# Reshaping a minibinder's interface with a glycosyl transferase

The target is a family 1 glycosyl transferase from Bacillaceae, and the sequence used here may be a single domain of the protein.

Target sequence: MKKIMYILNYPGDGGTEKYVLNLISALGKDRCVFVYSENGPFLDKFKELGLPSYQVTMNGPFDLKAAMEIKKICQQEGVHYIHAQFLRENYIALLATLLGAKVKVVWTYHVNVPMPALFKVLNRSMIRLNHRVISVANFIKTELLQKGIPEDKITVIYNGISEPKVDHSKRVYSNEKMISVVGRLSEEKGHKFLFQSLAKLKNNHPHLKWRLNIVGDGPLKEELKLLAAKLNLLSNINFQGFVNNMDTVYINSDLIVLPSENEAFPFVAIEALAYEKPVISTNVGGLPEIIRHNETGLLVPYGDENTMADSILRVLEDEEFAKKIANSGKDFFLKNLTFDKMLNQTLAIYNLENEDNK

The site is a mostly helical surface, rich in leucines and other nonpolar residues, with a pair of arginines among them. An 89-residue minibinder faces it with a set of beta strands and neighbouring loops.

Starting binder: DDPDNIRLFIVQVGQYYVFVFVDYDLDEVTVVVYDDDSGDFTEHDVSKDDVDFEINPDEGLSVKVRLEDGEYVVDAEFDGKEAEKRLPA

All structures and binding effects described here, however believable, are computed and have not been measured. Each candidate is made from the running best, initially the starting binder, and compared with it.

## 1. Position 32

The first candidate has lysine in place of Val32, a residue on the binder's third strand that rests against the target's Leu122.

The swap is predicted to destabilize the complex, so the starting binder remains the running best. No reliable bound arrangement emerges, which leaves the lysine's contacts unknown. A long, charged side chain is probably a poor replacement for a compact hydrocarbon beside a leucine.

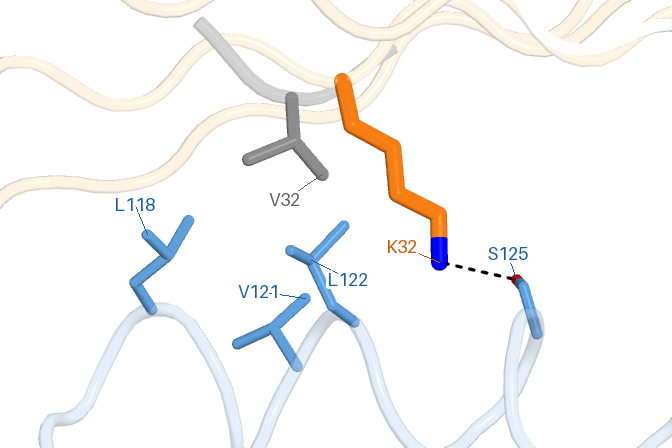
Lysine in place of Val32 near the target's Leu118, Val121, Leu122 and Ser125, with the old side chain gray, the new one orange and target residues blue. Each close-up shows one of several predicted models, with close polar atoms joined by dashes; the text follows the consensus of the predictions, so the two can differ.

## 2. Positions 30 and 41

This candidate puts serine in place of Thr30 and tyrosine in place of Phe41. Thr30, on the third strand, has no lasting contact with the target. Phe41, on the fourth, covers the target's Ala117, Leu118 and Val121.

The predicted stability of the complex is essentially unchanged, and neither swap is kept. Ser30 also stays clear of the target, while Tyr41 retains Ala117 and Val121 but loses Leu118. The shared aromatic ring seems to do most of the work, with no evident gain from the hydroxyl.

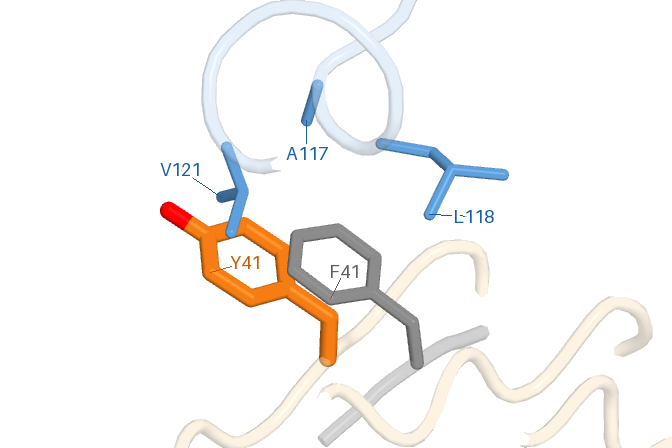
Tyrosine in place of Phe41, with the target's Ala117, Leu118 and Val121.

## 3. Positions 6 and 41

Here leucine goes in place of Ile6, which lies on the first strand against the target's Arg128. With it comes aspartate in place of Phe41, the ring over the target's Ala117, Leu118 and Val121.

Together they are predicted to destabilize the complex, and the candidate is dropped. Its position on the target is too uncertain to assign contacts. Aspartate is the likelier cause, since it replaces a broad nonpolar surface with a small charged group, but this pairing cannot separate the swaps.

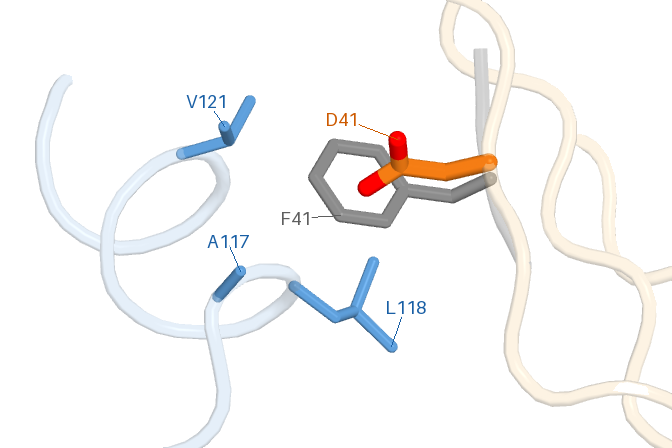
Aspartate in place of Phe41, laid onto the earlier design's pose beside the target's Ala117, Leu118 and Val121.

## 4. Positions 2 and 6

Leucine in place of Ile6 is now paired with proline in place of Asp2. Ile6 leans on the target's Arg128, while Asp2, in the binder's N-terminal loop, has no regular partner on the target.

This pair is predicted to stabilize the complex greatly, and the candidate becomes the running best. Leu6 meets both Ser125 and Arg128, and Pro2 grazes Leu129. Elsewhere, the binder's Asn5 gains a hydrogen bond to Arg128, Ile10 reaches Met126 and Tyr17 reaches Phe62, although Asp25 loses its salt bridge to Arg128.

Proline restricts backbone motion and may help settle the loop, while leucine's different branching may fit the helix better. Neither can be credited alone.

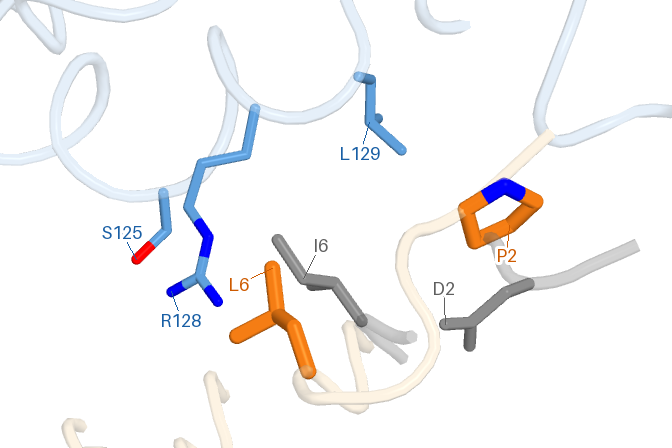
Leucine in place of Ile6 and proline in place of Asp2, with the target's Ser125, Arg128 and Leu129.

## 5. Positions 1 and 10

The swaps are serine in place of Asp1, which has no persistent target contact, and valine in place of Ile10, a first-strand residue touching the target's Met126.

The combination is predicted to stabilize the complex, so both swaps pass into the running best. Ser1 finds no stable partner here, and Val10 contacts Leu95 instead of Met126. Valine keeps the beta branching that suits a strand, and its smaller size may let the sheet sit more comfortably. Removing the charge at position 1 could also contribute.

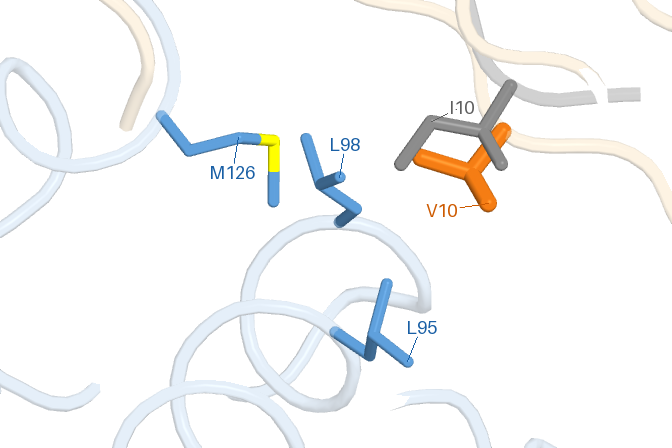
Valine in place of Ile10, with the target's Leu95, Leu98 and Met126.

## 6. Position 6

This candidate carries tyrosine in place of Leu6, whose side chain lies against the target's Ser125 and Arg128.

Tyrosine is predicted to destabilize the complex, and leucine stays. Tyr6 touches Arg128 and Leu129, and the binder's Phe21 also reaches Arg128. However, Pro2 leaves Leu129, Pro3 loses a contact with Arg128, and the hydrogen bond from Asn5 disappears. The ring appears to make its own contacts at the expense of the adjacent loop.

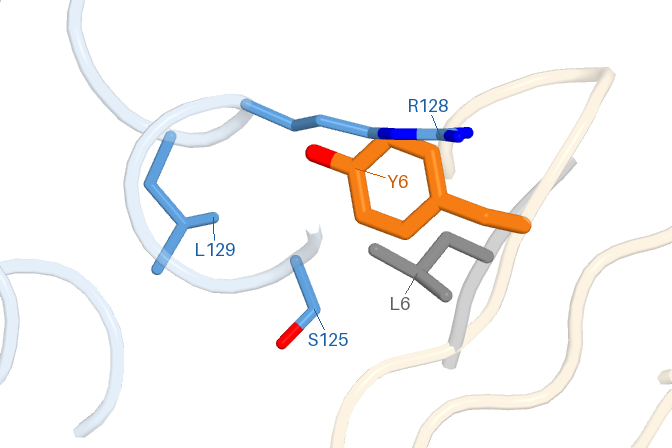
Tyrosine in place of Leu6, with the target's Ser125, Arg128 and Leu129.

## 7. Position 34

The swap is aspartate in place of Tyr34, a third-strand residue that spans the target's Phe62 and Leu118 in the running best.

It is predicted to destabilize the complex severely and is discarded. The model cannot place this binder with confidence. Aspartate is probably too short to span those nonpolar residues, and shielding its charge from water there would be costly.

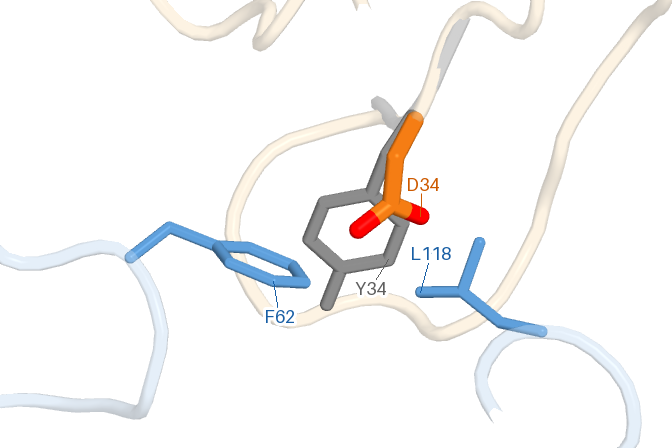
Aspartate in place of Tyr34, laid onto the earlier design's pose near the target's Phe62 and Leu118.

## 8. Positions 8 and 34

Glutamine in place of Leu8 accompanies methionine in place of Tyr34. Leu8, on the first strand, sits among the target's Leu98, Met126 and Leu129, while Tyr34 covers Phe62 and Leu118.

A large destabilization is predicted for the complex, leaving the running best unchanged. Again there is no trustworthy bound structure. Glutamine brings a polar amide into greasy surroundings, and methionine replaces a rigid ring with a flexible chain. Either or both could be responsible.

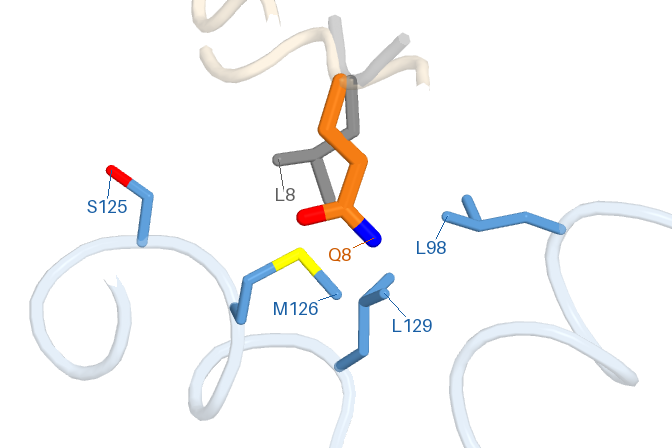
Glutamine in place of Leu8, superposed on the earlier design's pose with the target's Leu98, Ser125, Met126 and Leu129.

## 9. Position 8

A single swap puts alanine in place of Leu8, the side chain contacting the target's Leu98, Met126 and Leu129.

Alanine is predicted to stabilize the complex, making this candidate the running best. Ala8 retains only Leu129, and the binder's Leu6 no longer touches Ser125. These lost contacts do not explain the gain. One possibility is that leucine crowds the interface, and a methyl group relieves the strain while remaining nonpolar.

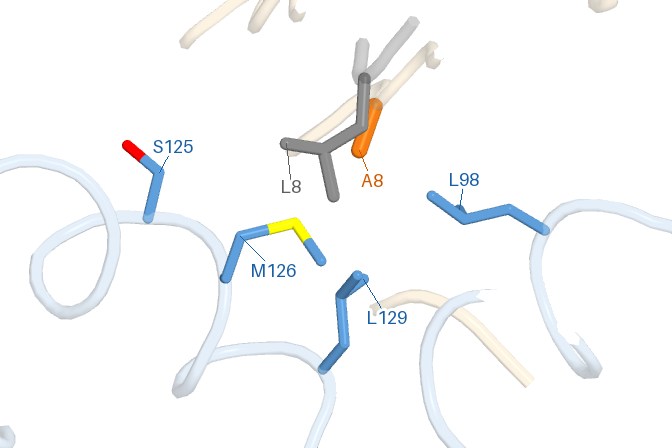
Alanine in place of Leu8, with the target's Leu98, Ser125, Met126 and Leu129.

## 10. Position 6

Next comes tryptophan in place of Leu6, which now contacts just Arg128 on the target.

The complex is predicted to be strongly destabilized, so the swap is rejected. Trp6 reaches Ser125 as well as Arg128, but the binder's Pro3 and Asn5 both lose Arg128, and Ala8 loses Leu129. As with tyrosine, a bulky ring here seems to dislodge the neighbouring loop.

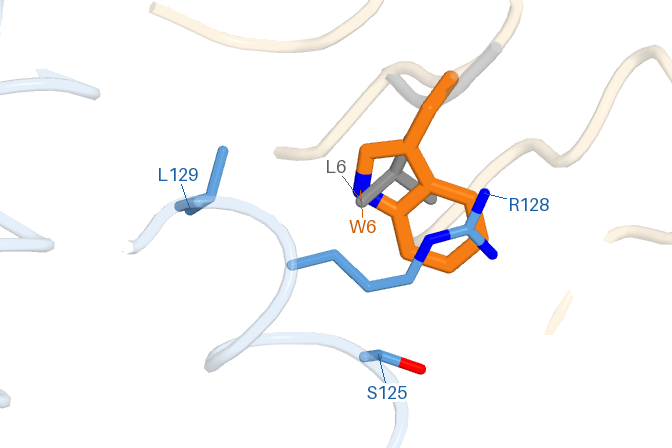
Tryptophan in place of Leu6, with the target's Ser125, Arg128 and Leu129.

## 11. Positions 17 and 55

This candidate has aspartate in place of Tyr17 and valine in place of Ile55. Tyr17, on the second strand, rests on the target's Phe62. Ile55, on the fifth, makes no sustained contact with the target.

The pair is predicted to destabilize the complex sharply and is not carried forward. Asp17 still touches Phe62, and Val55 remains off the interface. The binder's Gln12 gains a hydrogen bond to the Phe62 backbone and a contact with Leu64, but Pro3 loses Arg128 and Ala8 loses Leu129.

A carboxylate is probably a poorer partner for phenylalanine than another ring, although the swap at 55 might also affect the binder's fold.

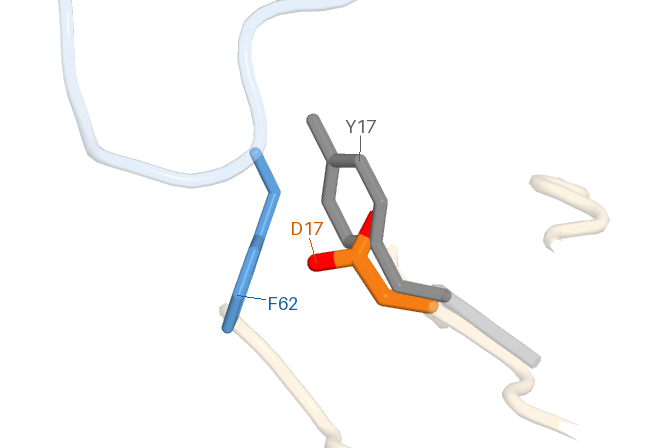
Aspartate in place of Tyr17, with the target's Phe62.

## 12. Positions 19 and 34

Leucine in place of Phe19 is combined with isoleucine in place of Tyr34. Phe19, on the second strand, touches the target's Phe62 and Leu122, and Tyr34 touches Phe62 and Leu118.

These swaps are predicted to destabilize the complex heavily, and the running best stands. Ile34 keeps the tyrosine's partners, whereas Leu19 gives up the phenylalanine's and meets Met126. Both replacements are nonpolar, which suggests that size and flat ring shape matter around Phe62. How the loss divides between them is unknown.

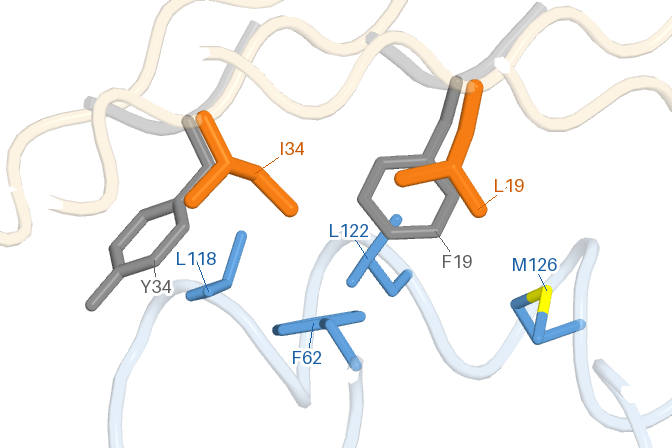
Isoleucine in place of Tyr34 and leucine in place of Phe19, with the target's Phe62, Leu118, Leu122 and Met126.

## 13. Positions 1 and 5

In the N-terminal loop, glutamate goes in place of Ser1 and histidine in place of Asn5. In the running best, Ser1 brushes the target's Val103 and Asn5 hydrogen bonds to Arg128.

The prediction is a much less stable complex, so neither swap is retained. Glu1 forms a backbone-to-backbone hydrogen bond with Val103, but His5 has no consistent target contact and Pro3 loses Arg128. The loop's lost hold on the arginine plausibly outweighs the new bond, though neither swap is tested alone.

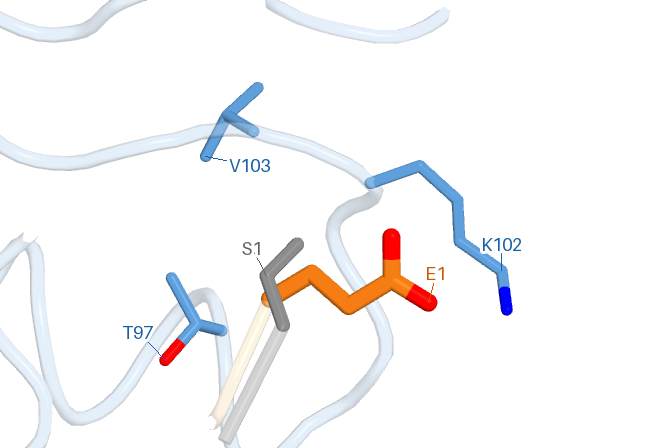
Glutamate in place of Ser1, with the target's Thr97, Lys102 and Val103.

## The resulting binder

The best design overall is candidate 9. It has serine in place of Asp1, proline in place of Asp2, leucine in place of Ile6, alanine in place of Leu8 and valine in place of Ile10. Its interface is modelled with confidence, and its complex is predicted to be far more stable than the starting one.

Final binder: SPPDNLRAFVVQVGQYYVFVFVDYDLDEVTVVVYDDDSGDFTEHDVSKDDVDFEINPDEGLSVKVRLEDGEYVVDAEFDGKEAEKRLPA

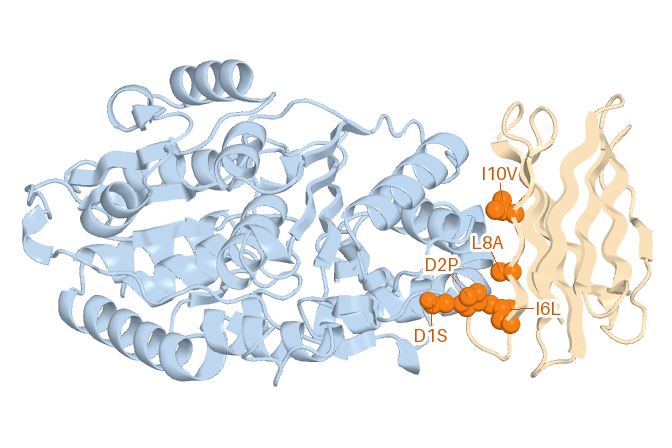
The whole final complex, with the target pale blue, the binder pale orange and side chains that differ from the start shown as orange spheres.

## What this target wants from a binder

The predictions favor a broad nonpolar face rich in aromatic rings. The binder's Tyr17, Phe19 and Tyr34 gather around the target's Phe62, and Phe19, Phe21 and Val32 meet Leu122. Phe41 covers Ala117, Leu118 and Val121, and tyrosine appears acceptable there. Every candidate that brings a charge to position 17, 32, 34 or 41, or removes the ring at 34, fares worse, though several carry a second swap.

Along the first strand, the predictions favor modest nonpolar side chains: leucine at 6 against the target's Arg128, alanine at 8 against Leu129, and valine at 10 against Leu95 and Leu98. Bulky rings at 6 are best avoided, as perhaps is a polar amide at 8.

At the edge, the favored design surrounds the target's Arg128 with a contact from Pro3, a hydrogen bond from Asn5 and a salt bridge from Asp23, while the binder's Lys85 hydrogen bonds to the backbone of Leu98. The predictions favor preserving the N-terminal loop's hold on that arginine over gaining a new contact nearby.